Biochemist: The target is ribosome-binding factor A from Blattabacterium: MGPKYKVVQFYNIIFPITSFLKIFFVFYLYSQKKSDEIMKDLIRNERLSSIFFIEIAEILNQEIFYSESKNKFLVTLIRICMSPDMNLIKGYVSIYPFLDKKTLEFIRFQSRFYRKLLSKRLRYRVKKIPKLDFYASV

The starting nanobody, numbered sequentially like the target, is: QVQLVESGGGLVRPGGSLRLSCAASGSISRFPEVGWYRQAPGKQRELVARILFDGDTKYADSVKGRFTISRDNAKNAVYLQMNSLKPEDTAVYYCNAKRLTRGGREYWGQGTQVTVSS

Modelled complex:
Amino acid sequence: MGPKYKVVQFYNIIFPITSFLKIFFVFYLYSQKKSDEIMKDLIRNERLSSIFFIEIAEILNQEIFYSESKNKFLVTLIRICMSPDMNLIKGYVSIYPFLDKKTLEFIRFQSRFYRKLLSKRLRYRVKKIPKLDFYASV
Amino acid sequence: QVQLVESGGGLVRPGGSLRLSCAASGSISRFPEVGWYRQAPGKQRELVARILFDGDTKYADSVKGRFTISRDNAKNAVYLQMNSLKPEDTAVYYCNAKRLTRGGREYWGQGTQVTVSS
């Protein structure tokens, strides 16, 4: 509830019949300021999520490939979900031609290593690097 | 780049034991599969044993029950304990590591000679 008593009291001295309108005007201004702050936070969070997505996808592309003799899986990052407190990013990956459980298990095993690489890539652009975990996307 | 260096080879009598070690210059935990291969003169290189990141092992039939592979991610090392050695185990033994890296490759050591002879 902001400092509306000072605004309301001023209006009550000069325009007493508008006290109800003064209260709504203060709430309207507070609501507009809060809506603007929420929109700026949403835009910042979307930008940050986009940065994390791009860098995590690039890390997976650089760290996962087909060996000449054995590994024929393509791993693609489909989306991420970042917790509101930025303690965790859940990465959802597609594994082609089929969901190989060993490949997914290894990606999850490497999560701390991928976070270390992410931290190096974003060292001067982001203050906090969340923990990473990975899940299959259908 | 990761370098793999084998050690522990040598000459041993039949029935003897050797322990091969492979030291990696980088973190071994980044390799989903590490293992040992061998090549005898005039033969193709063959898998002896491999171990996955989760501890799953596989052995050539000719060495099952006699050889044991292990990995120590903290020491960046892979080991092959070879017991009950036979003359047919005579070969150069190579450490191998496979990475999931774009444009990356399998990594091989230079090899260590194991000779089983009277």

Structural biologist: Every structure and effect on binding here is a computational prediction, not a measurement.

Biochemist: Would R99D in the binder's CDR3 disrupt binding?

Structural biologist: No, predicted binding looks undisturbed. Aspartate gives up a salt bridge to target E63, which therefore seems dispensable, while binder R102 gains a hydrogen bond to target N61's backbone. The starting sequence remains the working design.

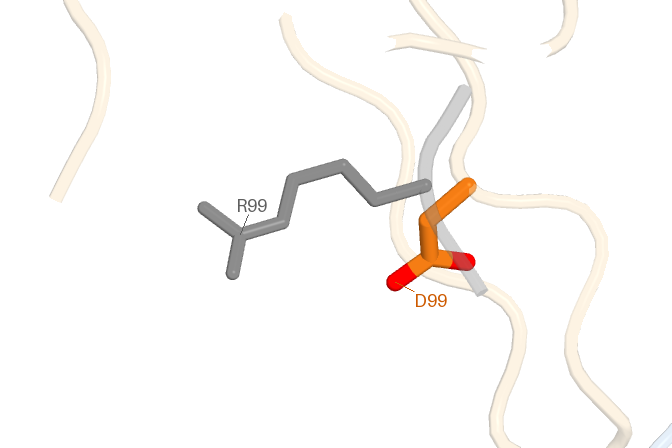
R99D, with the old side chain gray and the new orange; target residues, blue elsewhere, are too distant to draw. These views use one predicted model apiece and draw its polar contacts as dashes; a bond that most other predictions lack is treated as absent in the text.

Biochemist: Is binding preserved, improved, or reduced following F31V+E33D+T101R?

Structural biologist: Preserved, in the prediction. CDR1 positions 31 and 33 make little or no contact either way. The binder shifts and R101 meets target F113, but binder R30 nears the similarly charged target R112. The edits are not kept.

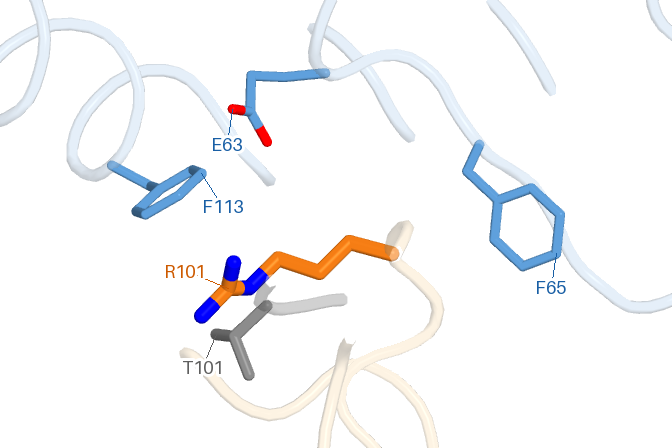
T101R, with target E63, F65 and F113.

Biochemist: Is P32Y in CDR1 likely to be harmful?

Structural biologist: No, it is predicted to help. Proline rests against target F106, whereas tyrosine, in a shifted pose, also reaches target K102. Its larger ring probably covers more surface. This becomes the working design.

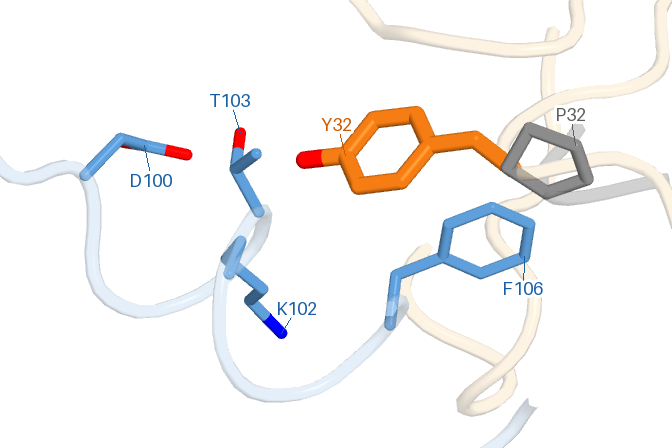
P32Y, with target D100, K102, T103 and F106.

Biochemist: Would F53V+D54E+G103R disrupt binding?

Structural biologist: Yes, predicted binding falls sharply, with no reliable pose. In the working design's CDR2, F53 lies against target E105, F106 and F109, and D54 pairs with target K102. Valine may be too small for that helical patch, though no edit is isolated.

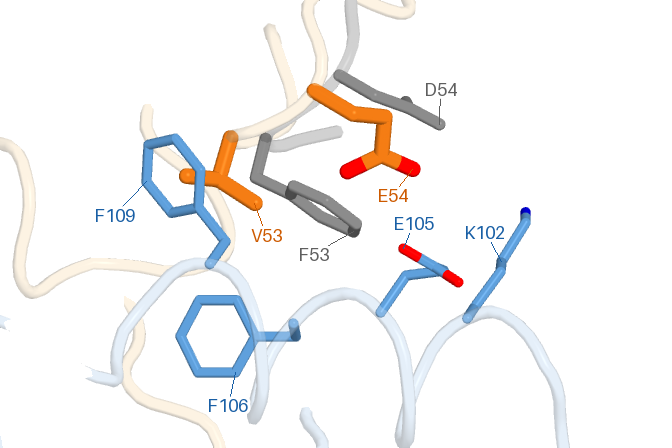
F53V+D54E, with target K102, E105, F106 and F109.

Biochemist: Does F53M+R99Q+T101Y preserve, improve, or reduce binding?

Structural biologist: It greatly reduces predicted binding. The edits remove the binder's F53 ring, the charge that pairs with target E63, and the threonine touching target F73. Without a trustworthy pose, the new contacts are unknown.

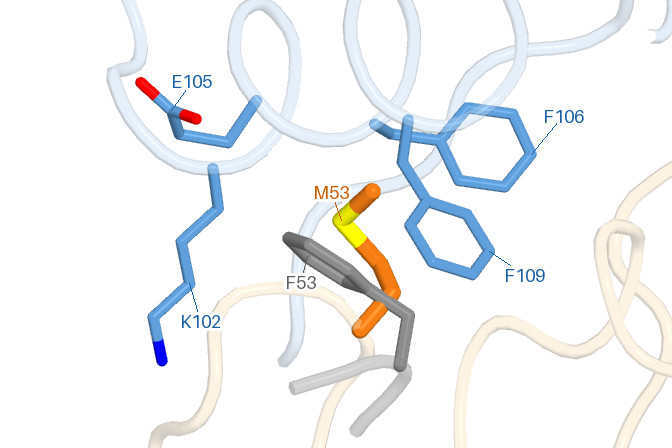
F53M, with target K102, E105, F106 and F109.

Biochemist: Is R30L+D56Y+R99Y likely to be harmful?

Structural biologist: Yes, likely very harmful, and the model cannot place the binder confidently. Beforehand, binder R30 leans on target F113, while D56 and R99 form salt bridges to target K102 and E63. Losing these together may be too costly.

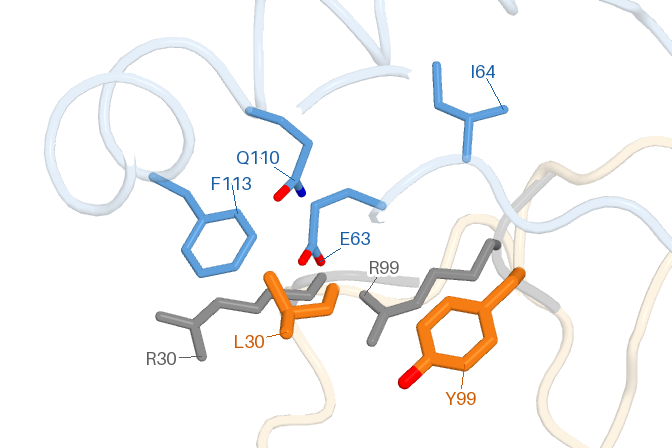
R30L+R99Y, with target E63, I64, Q110 and F113.

Biochemist: Would R30K+L100A+G104L disrupt binding?

Structural biologist: Yes, modelled binding weakens and the pose becomes uncertain. The first two edits shorten side chains touching target F113 and T103, and the third adds bulk near target F65 and S67. Any could contribute.

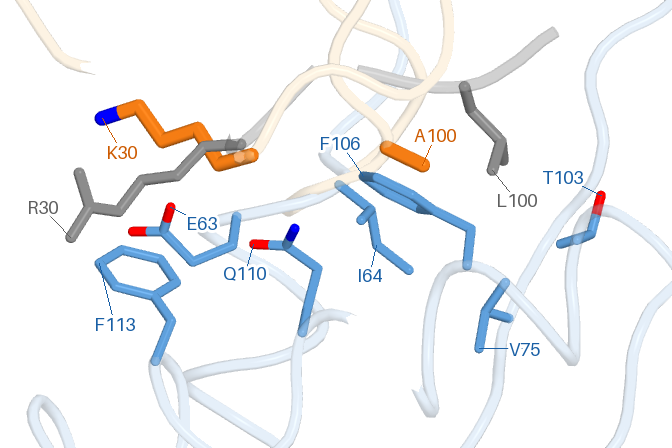
R30K+L100A, with target residues including T103, F106 and F113.

Biochemist: Is binding preserved, improved, or reduced following L100P?

Structural biologist: Preserved, by prediction. This CDR3 position moves from target T103 to the aromatic F65 and F106. Binder R50 gains a salt bridge to target E68 as R99 loses its own to E63, perhaps an even trade. The working design still carries only P32Y.

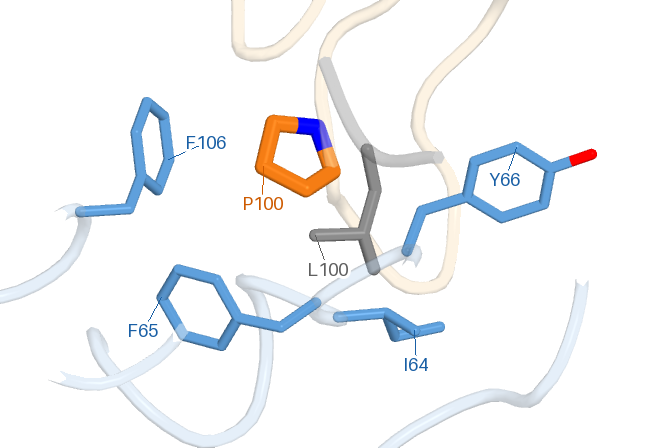
L100P, with target I64, F65, Y66 and F106.

Biochemist: Is D54F+G104I+R105P likely to hurt?

Structural biologist: Yes, a large loss is predicted, with no dependable pose. Phenylalanine cannot keep binder D54's salt bridge to target K102. Binder R105 shares a backbone hydrogen bond with target F65, which proline, rigid and lacking an amide hydrogen, might disturb. The individual effects are unresolved.

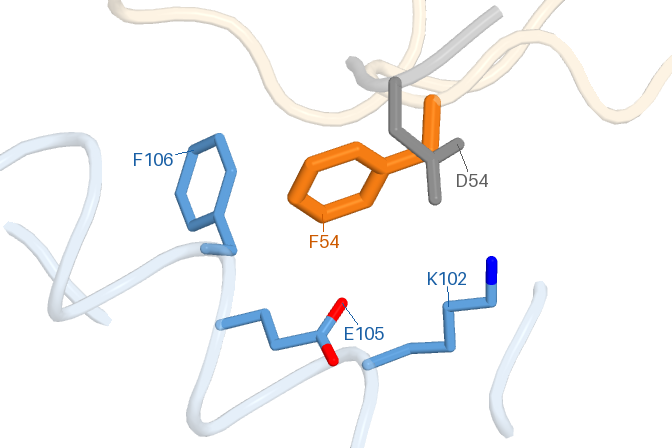
D54F, with target K102, E105 and F106.

Biochemist: Would K98R+L100P+T101G disrupt binding?

Structural biologist: No, it greatly enhances predicted binding and becomes the working design. Where K98 has no steady contact, R98 reaches target K70 and the backbone of S67. P100 settles against target E63, F65 and F106, and G101 trades contact with target F73 for a backbone hydrogen bond to I64. Binder R30 and R50 also engage target Q110 and E68. Since L100P alone is neutral, proline apparently needs one or both companions.

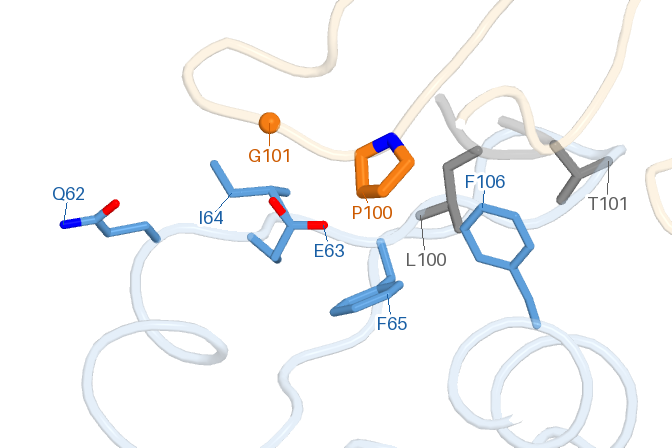
L100P+T101G, with target Q62, E63, I64, F65 and F106.

Biochemist: Is binding preserved, improved, or reduced following R102S?

Structural biologist: Reduced, in the prediction. Both side chains only graze target Q62 and I64, so the contacts do not explain the loss.

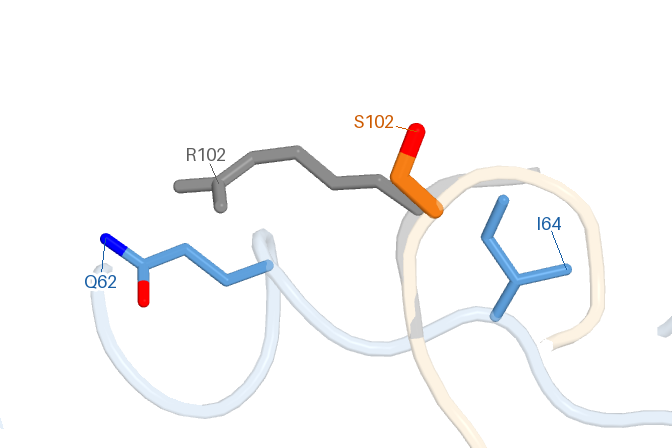
R102S, with target Q62 and I64.

Biochemist: Is P100L likely to be harmful?

Structural biologist: Yes, it is expected to weaken binding. Leucine finds contacts with target I64, F73, T103 and F106, but the binder shifts, and its R30 and R50 lose their bonds to target Q110 and E68. Proline may hold CDR3 in a shape that suits the other loops.

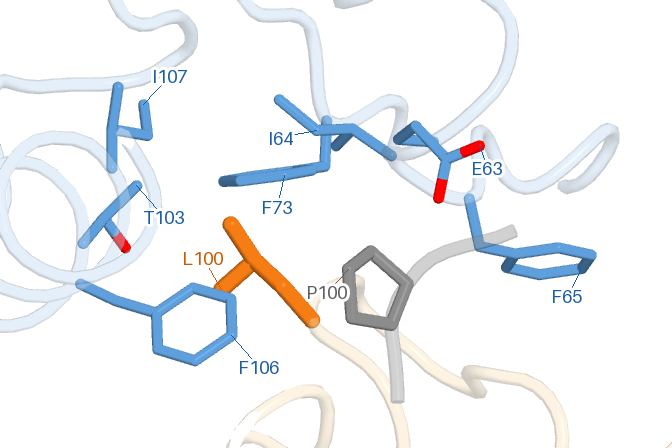
P100L, with target residues including I64, F65, F73 and F106.

Biochemist: Would F53Y+P100S+R102S disrupt binding?

Structural biologist: Yes, predicted binding drops steeply, and no convincing pose emerges. Binder F53 and P100 both touch target F106, so hydroxyl groups may suit that nonpolar surface poorly, though R102S is also unfavorable alone.

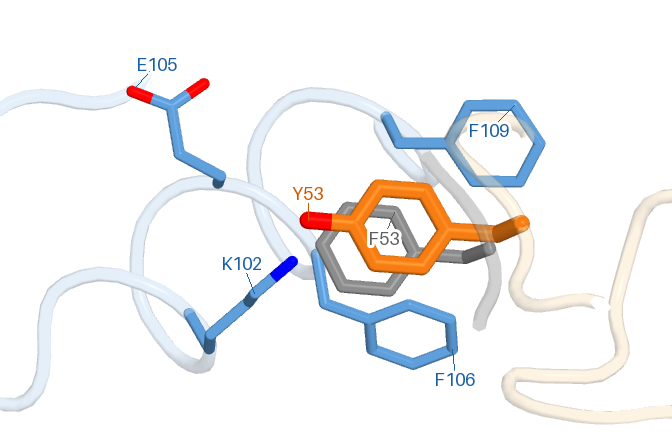
F53Y, with target K102, E105, F106 and F109.

Biochemist: Does F53M alone preserve, improve, or reduce binding?

Structural biologist: It greatly reduces predicted binding, leaving the mutant without a reliable pose. Methionine is hydrophobic too, so target F106 and F109 probably favor the flat, rigid ring of phenylalanine.

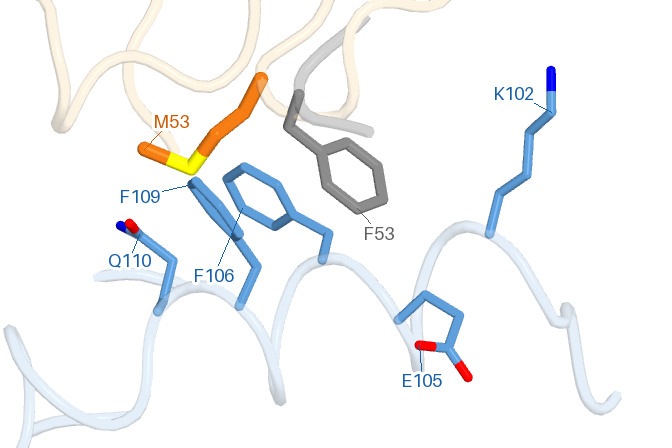
F53M, with target K102, E105, F106, F109 and Q110.

Biochemist: Is Y32P+R98K+P100L likely to be harmful?

Structural biologist: Yes, the expected loss is large. Binder position 32 retains only target F106, position 98 lets go of target S67 and K70, and the bonds to target Q110 and E68 disappear. This mutant is the starting sequence plus T101G, so glycine alone seems insufficient.

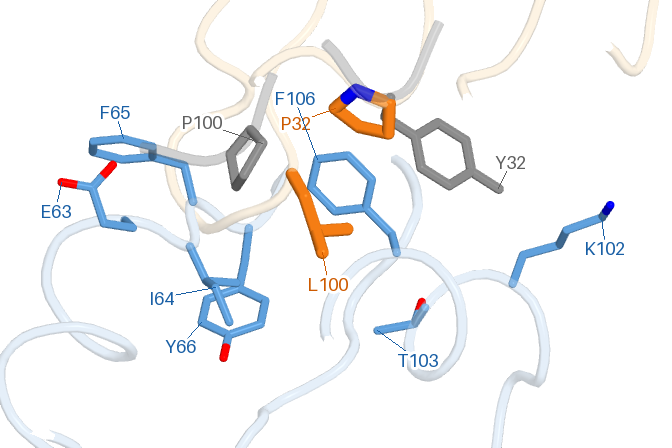
Y32P+P100L, with target residues including I64, F65, K102 and F106.

Biochemist: Would I28L+R99L+R102S disrupt binding?

Structural biologist: No, it enhances predicted binding and becomes the working design. The edited residues make little or no contact, but binder L52 now meets target E68, R98 exchanges its bond to target S67 for contact with Y66, and P100 gains a backbone hydrogen bond with target I64. As R102S alone hurts, I28L, R99L or both presumably help indirectly.

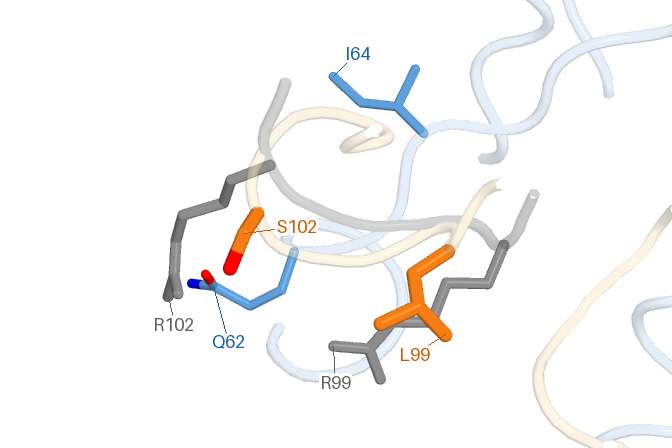
R99L+R102S, with target Q62 and I64.

Biochemist: Is binding preserved, improved, or reduced following L99F?

Structural biologist: Reduced, by prediction. Leucine brushes target I64, while phenylalanine finds no steady partner. Binder Y32, R98 and P100 lose contact with target K102, Y66 and F65 respectively, suggesting that the ring unsettles its neighbors.

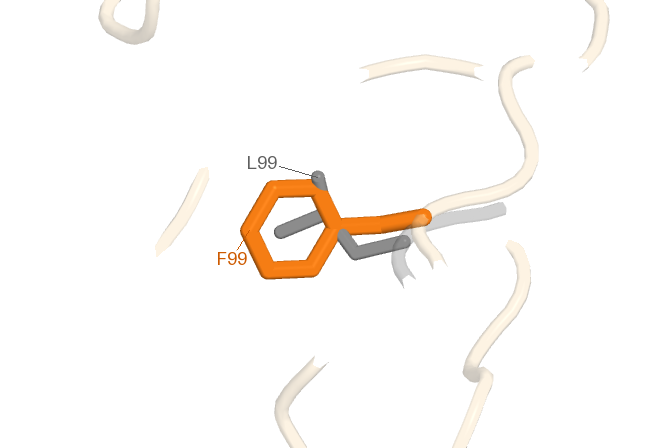
L99F, with no target residue near enough to draw.

Biochemist: Is P100L likely to be harmful in this working design?

Structural biologist: Yes, it is predicted to be very harmful. Leucine again reaches target I64 and F73, but the pose moves, and binder S29, R30 and Y32 lose contacts with target F109, Q110 and S67. Local packing apparently comes at CDR1's expense.

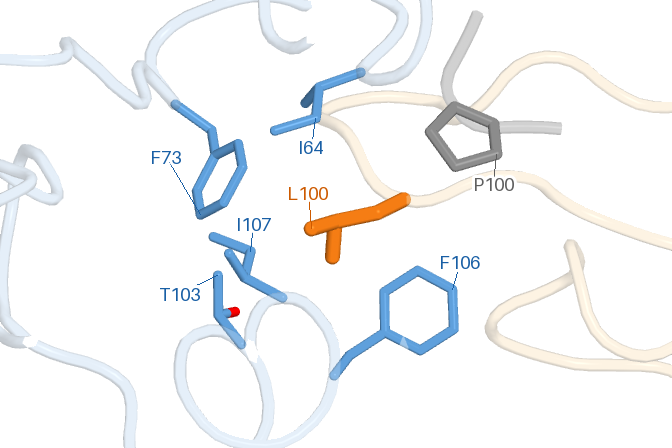
P100L, with target I64, F73, T103, F106 and I107.

Biochemist: Which design is best overall?

Structural biologist: The one carrying I28L+P32Y+K98R+R99L+L100P+T101G+R102S, with a confidently modelled interface and far better predicted binding than the start: QVQLVESGGGLVRPGGSLRLSCAASGSLSRFYEVGWYRQAPGKQRELVARILFDGDTKYADSVKGRFTISRDNAKNAVYLQMNSLKPEDTAVYYCNARLPGSGGREYWGQGTQVTVSS

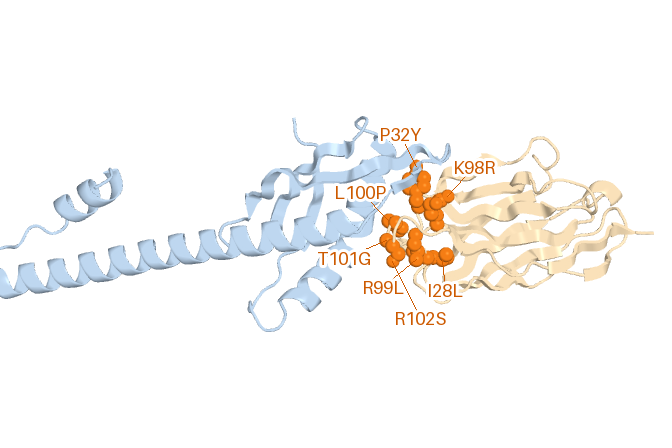
The final complex, with the target pale blue, the binder pale orange and the changed side chains as orange spheres.

Biochemist: What does this target want from a binder?

Structural biologist: The predictions favor rings around target F106: phenylalanine at binder position 53, tyrosine at 32 and proline at 100. The proline pays off alongside R98 and G101, with CDR3 lying against target E63 through Y66. Around that core, binder R30 meets target E63, Q110 and F113, while binder R50 and D54 form salt bridges to target E68 and K102, although no mutant isolates these charges.

The predictions argue against methionine at binder position 53, phenylalanine at 99, and leucine at 100 once R98 and G101 are present. Combined edits that strip charges facing target K102 also fare badly. Above all, they favor keeping all three loops engaged over adding local contacts that displace the rest of the binder.